User: A tryptophan sits on a helix in this site, with a proline-containing loop and several acidic side chains nearby. The target is an exonuclease domain-containing protein from Rhodobacterales, possibly just one domain of it.

Target sequence: MLIFMDFEASSLASDSWPIEIGLSWIDPDGTVHSVGKLIRPDPAWQETAWSEQSADVHRIPRSDLDDADPAEEVARWAIDTIGDARLIADAPEFDQRWLDRLLSTSPNPPTLPIYDFHQAAWTAFTKDGNPISAALDAVYEKRERRRTVHRAAQDAADLAHAWRAGLRVLGRLP

Starting minibinder: DERRERRIYRRMYEHLARYLRRAAPGDAFYPNDPDFLAALDGLDPDFFPDFREAVRNFLRKYRELLAAE

Co-folded model of the target and the binder:
């Protein structure tokens, strides 16, 4: 099972922390499902990593995080929701740091590797080592049509919708 | 038709090239075949071992498509 994921974060710096997690997947009936959660920062995370430049992008007020579920609770929820699924993101080097930081608020955190969307798509939409051009075209055309809104659930769902467009070309949707 | 196929391959190439400029080690560049293949070889596709083969087969077909023009 594949789960597409995205984060919004306090900044892009190495000490940044996650502020929103988004997960999305394609149900067996072909419906895209998504869920997102704001994250109340762990007390150990440094407030100085909150940047106004990143806030101008995601538009999440700092005060909205004060009412969010605690990071440890969101981490437990994420572990349970992901299970043994494979995680896919558009820029996994950033999302991996934020996921690792989130899961570290939980005791004995698992390692949940995040894999690259492009490598996954170019592997999944092939036959005998040859890309299925119509399927990959549908994937990337869908990516071009959907606007990034910088909210984690919606941005994760955009990846799932693009993947679903490829599956539709392959006749792999009910 | 051949014109539609060229447009499809161009889109695939442009998205792949943009990805490689971000993900591969080193400075951003516009791939030609040697620079593109060098960027591809710089990735670690441990989870997706067939990715490199798929891209190489794509580039061969794209070159053939451009040469027919």
């Amino acid at each position: 099972m594949l789960i597409f994921m995205d984060f919004e974060a306090s900044s892009l710096a190495s000490d940044s922390w996650p502020i929103e997690i988004g997960l999305s997947w394609i149900d067996p009936d072909g419906t895209v499902h998504s869920v997102g959660k704001l994250i109340r920062p762990d007390p150990a995370w440094q407030e100085t990593a909150w940047s106004e430049q990143s806030a101008d992008v995601h538009r999440i007020p700092r005060s909205d995080l004060d009412d969010a579920d605690p990071a440890e609770e969101v981490a437990r929820w994420a572990i349970d929701t992901i299970g043994d699924a494979r995680l896919i993101a558009d820029a996994p080097e950033f999302d991996q740091r934020w996921l690792d930081r989130l899961l570290s608020t939980s005791p004995n955190p698992p390692t949940l590797p995040i894999y690259d969307f492009h490598q996954a798509a170019w592997t999944a939409f092939t036959k005998d080592g040859n890309p299925i051009s119509a399927a990959l075209d549908a994937v990337y055309e869908k990516r071009e049509r959907r606007r990034t809104v910088h909210r984690a659930a919606q941005d994760a769902a955009d990846l799932a919708h693009a993947w679903r467009a490829g599956l539709r070309v392959l006749g792999r949707l009910p | 038709d051949e014109r539609r196929e060229r447009r499809i391959y161009r889109r695939m190439y442009e998205h792949l090239a943009r990805y490689l400029r971000r993900a591969a080690p080193g400075d951003a560049f516009y791939p030609n075949d040697p620079d593109f293949l060098a960027a591809l070889d710089g990735l670690d596709p441990d989870f997706f071992p067939d990715f490199r083969e798929a891209v190489r087969n794509f580039l061969r077909k794209y070159r053939e498509l451009l040469a027919a023009e």

How do they meet?

Expert: All structures and binding outcomes here are computational estimates, and none has been measured. The binder's first and third helices flank that tryptophan, the target's Trp122, while a binder loop lies against Tyr115 and Gln119. Below, residues numbered up to 69 are the binder's, and higher ones are the target's.

User: What does L16H+E53Q+A54V do?

Expert: It is predicted to weaken binding severely, and no reliable pose emerges. Originally, Leu16 rests on Trp122, Ala54 meets Pro131 and Glu53 grazes Gly129. Polar histidine may suit the tryptophan poorly, but the three replacements cannot be separated. The starting sequence remains the working design.

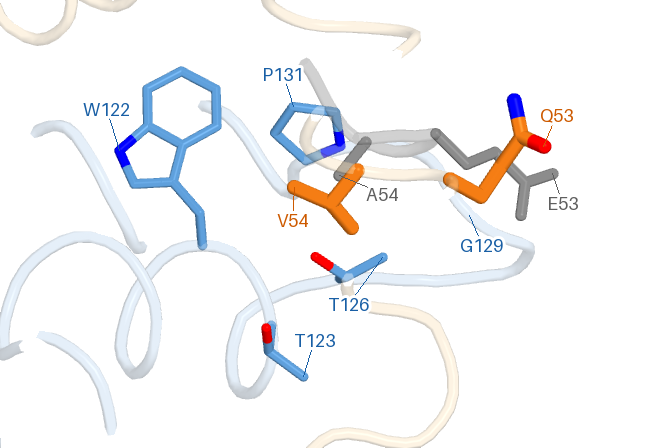
A54V and E53Q near the target's Trp122, Gly129 and Pro131, with old side chains gray, new ones orange and target residues blue. The close-ups each come from a single predicted structure, whose polar contacts are dashed; the discussion ignores those that don't recur across predictions.

User: And R11Q?

Expert: This design underperforms badly in silico. Arg11, on the first helix, forms salt bridges with Asp137 and Glu144 and lies against Tyr140 and Glu141. Shorter, neutral glutamine only brushes Asp137, suggesting that this acidic patch favors a long, positive side chain. Arg11 stays.

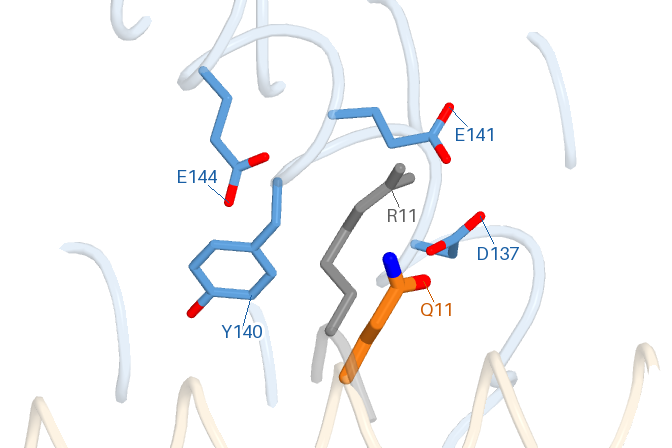
R11Q beside the target's Asp137, Tyr140, Glu141 and Glu144.

User: What about A54I?

Expert: It is predicted to improve binding. From the third helix, alanine reaches only Pro131, whereas isoleucine also contacts Trp122, Thr126 and Gly129. The larger hydrophobic side chain probably fills space between the target's helix and loop. This becomes the working design.

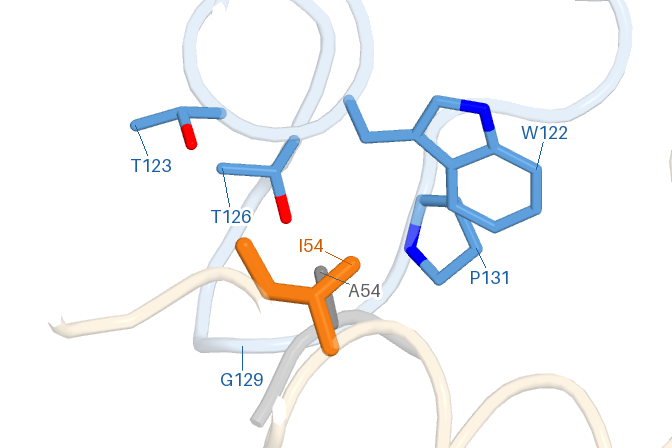
A54I among the target's Trp122, Thr126, Gly129 and Pro131.

User: How does H15V+D46T+F48T fare?

Expert: It is predicted to impair binding greatly, leaving no trustworthy pose, and is dropped. His15 lies on Tyr140 and hydrogen-bonds to Glu144, while the loop's Phe48 spans Tyr115, Gln119, Ala120 and Thr123. Valine cannot make that bond, and threonine covers far less surface, so either could be responsible. Asp46 has no lasting target contact.

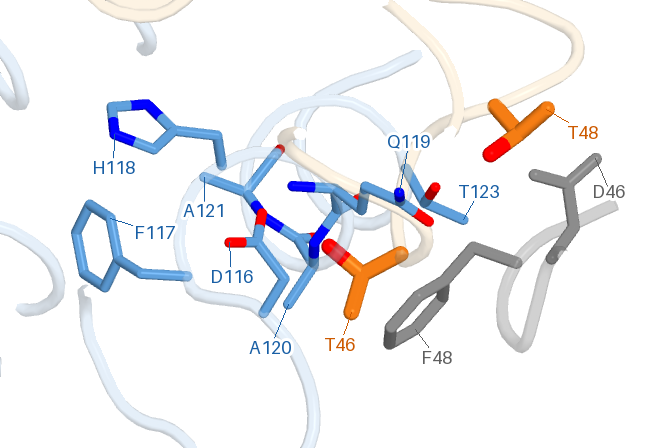
F48T and D46T, laid onto the earlier design's pose, near the target's Gln119, Ala120 and Thr123.

User: What happens with N57A?

Expert: Predicted binding hardly changes. Asn57, on the third helix, hydrogen-bonds to the Gly129 backbone, while alanine merely skims Gly129 and Asn130. That bond appears dispensable, perhaps because water can replace it. The working design keeps Asn57.

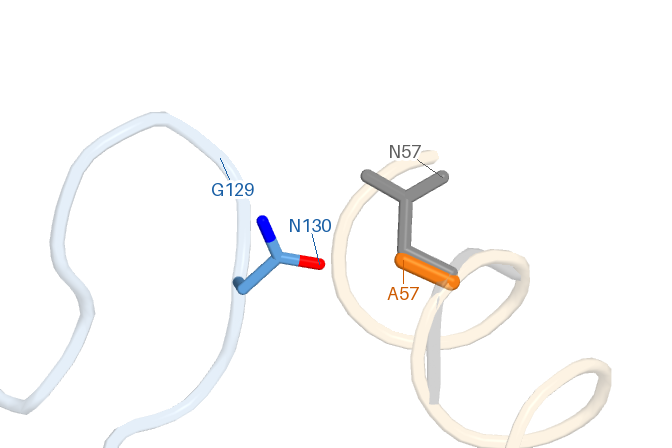
N57A next to the target's Gly129 and Asn130.

User: And H15R+P45T+F47Q?

Expert: It outperforms the working design in silico. Arg15 retains histidine's contact with Tyr140 and forms salt bridges with Asp137 and Glu144, although Arg11 withdraws from Tyr140, Glu141 and Glu144.

In the loop, Thr45 meets Gln119, which proline did not steadily reach. Gln47 stays against Tyr115, as phenylalanine did, and adds a hydrogen bond to the Ile114 backbone. Asp44's backbone now bonds to Gln119 too. Better charge pairing and a better anchored loop may both contribute, and all three replacements enter the working design.

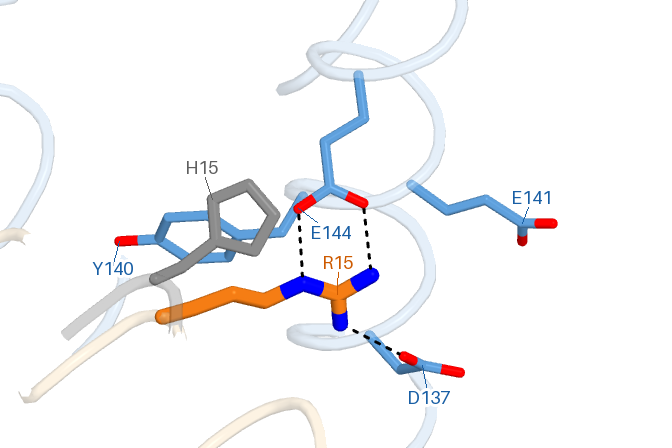
H15R facing the target's Asp137, Tyr140 and Glu144.

User: What does D44P do?

Expert: The design performs about equally in silico. This loop position bonds to Gln119 through its backbone, and proline preserves that bond, which may explain the tolerance. Asp44 is retained.

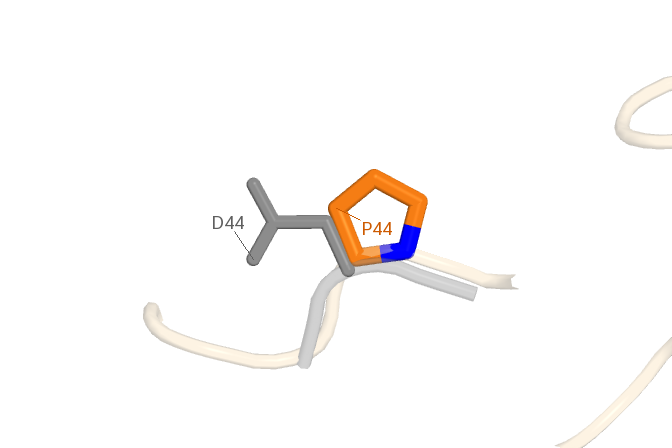
D44P, with no target residue close enough to be drawn.

User: How about L43I+F51G+V55I?

Expert: It is predicted to diminish binding and is set aside. Phe51, on the third helix, lies against Gln119 and Trp122, and glycine gives up both. Phe48 gains Trp122 but leaves Tyr115 and Ala120. Position 43 grazes Gln119 either way, and Ile55 loses valine's faint contact with Trp122. Removing the ring is the likeliest cause, though it is not tested alone.

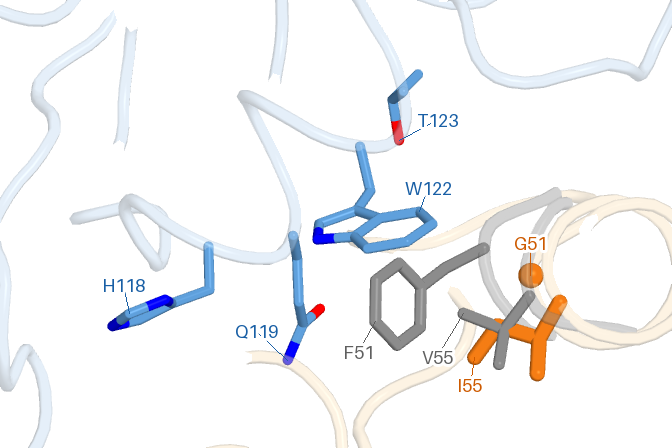
F51G and V55I near the target's Gln119 and Trp122.

User: And D50G?

Expert: Binding is predicted to stay about level. Neither residue steadily contacts the target from this third-helix position, and the working design is unchanged.

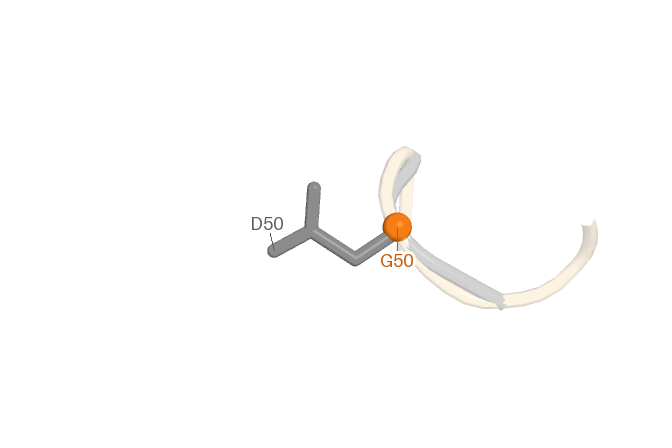
D50G, with no target residue near enough to show.

User: What about D33S?

Expert: It makes no appreciable difference in silico and is not adopted. Position 33, on the second helix, is off the interface with either side chain. Elsewhere, Arg22 loses contact with Ala91, apparently at little cost.

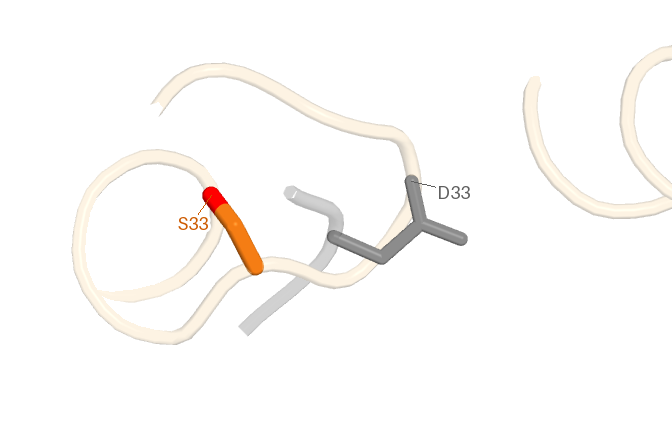
D33S, without any target residue in drawing range.

User: How does M12N+D44P+E69A compare?

Expert: It roughly matches the working design in silico, without displacing it. Met12, on the first helix, touches Trp122, Leu136, Asp137 and Tyr140. Asparagine keeps the first two and hydrogen-bonds to the Ser133 backbone, possibly offsetting the lost packing. Pro44 preserves the bond to Gln119, and position 69 stays off the interface.

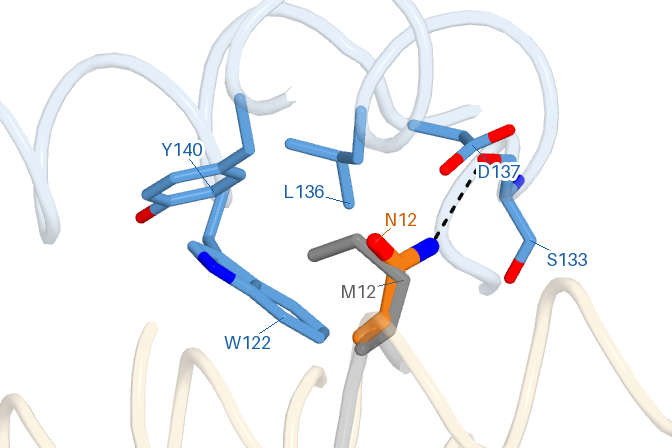
M12N among the target's Trp122, Ser133 and Leu136.

User: And Y30I?

Expert: Predicted binding is essentially unaffected. Neither the ring nor isoleucine makes a lasting target contact from this loop, and Tyr30 stays.

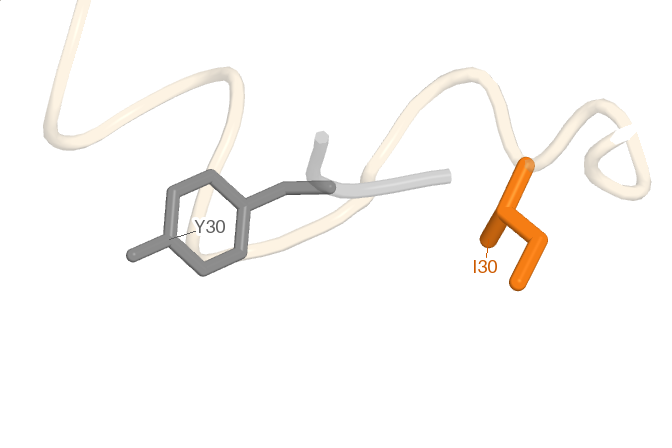
Y30I, with the old binder laid onto the new pose and no target residue close enough to draw.

User: What does Y19F do?

Expert: It is predicted to leave binding much the same. Tyr19, on the first helix, hydrogen-bonds to Asp116 and Gln119 and rests against Asp116 and His118. Phenylalanine loses the bonds but contacts all three residues, while Arg22 trades Asp90 and Ala91 for a salt bridge with Glu93. The hydroxyl seems optional, though the working design keeps it.

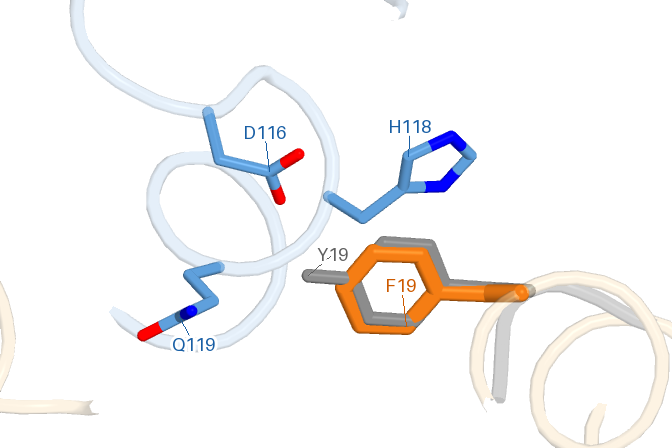
Y19F beside the target's Asp116, His118 and Gln119.

User: How about M12N+D44P+L66E?

Expert: This design comes out about even in silico and is not carried forward. Asn12 again exchanges methionine's contacts with Asp137 and Tyr140 for a bond to Ser133, and Pro44 still bonds to Gln119. Position 66, on the third helix, has no steady target contact before or after.

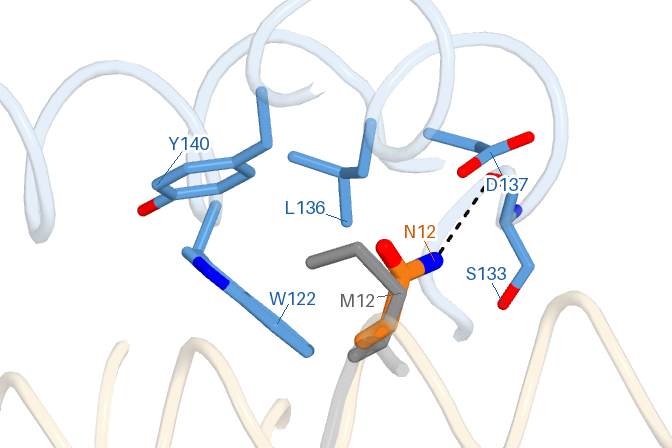
M12N near the target's Trp122, Ser133, Leu136 and Tyr140.

User: And M12F+L16R+D44K?

Expert: It is predicted to weaken binding sharply and is discarded. Phe12 keeps only Trp122 of methionine's four partners, and Arg16 loses leucine's contact with that ring. Lys44 retains the backbone bond, but the pose shifts, breaking Arg15's salt bridge with Asp137 and Tyr19's bond to Gln119. A rigid ring at 12 or a charge at 16 may fit poorly, though neither is isolated.

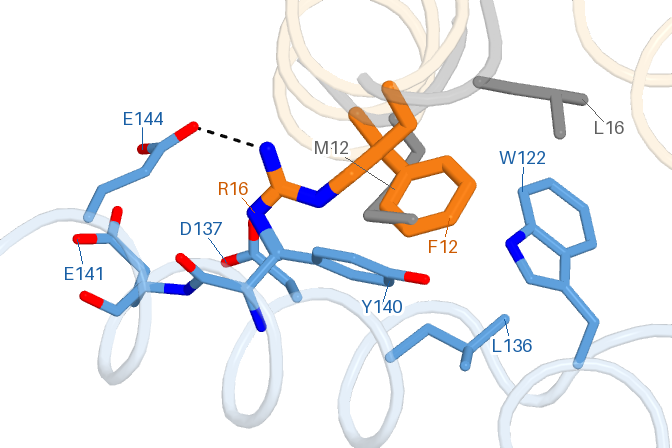
M12F and L16R near the target's Trp122, Leu136 and Tyr140.

User: Which design is best overall?

Expert: The working design, carrying H15R+P45T+F47Q+A54I. It far outperforms the start in silico, with a confidently predicted interface.

Final sequence: DERRERRIYRRMYERLARYLRRAAPGDAFYPNDPDFLAALDGLDTDQFPDFREIVRNFLRKYRELLAAE

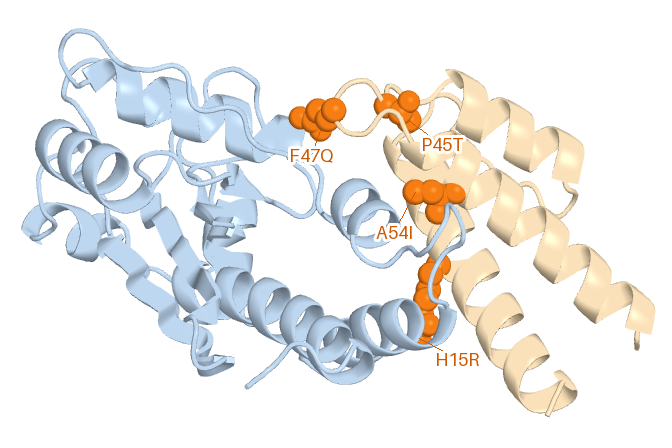
The final complex, with the target pale blue, the binder pale orange and side chains that differ from the start as orange spheres.

User: What does this target want from a binder?

Expert: The predictions favor hydrophobic cover around Trp122, supplied by Leu16, Phe51, Ile54 and Phe58, with isoleucine preferred over alanine at 54. They also favor positive charge facing Asp137 and Glu144, from Arg11 and Arg15. The loop combines Phe48's broad packing with hydrogen bonds to Ile114 and Gln119, although Arg15, Thr45 and Gln47 are only assessed together.

Position 12 accepts methionine or asparagine, and 19 either tyrosine or phenylalanine. Position 44 tolerates proline, and 57 alanine. Replacements away from the interface offer no predicted gain.

The clearest thing to avoid is swapping Arg11 for a shorter, neutral residue. With less certainty, because the evidence comes from combined replacements, the predictions also disfavor polar or charged residues at 16, phenylalanine at 12, valine at 15 and small side chains at 48 or 51.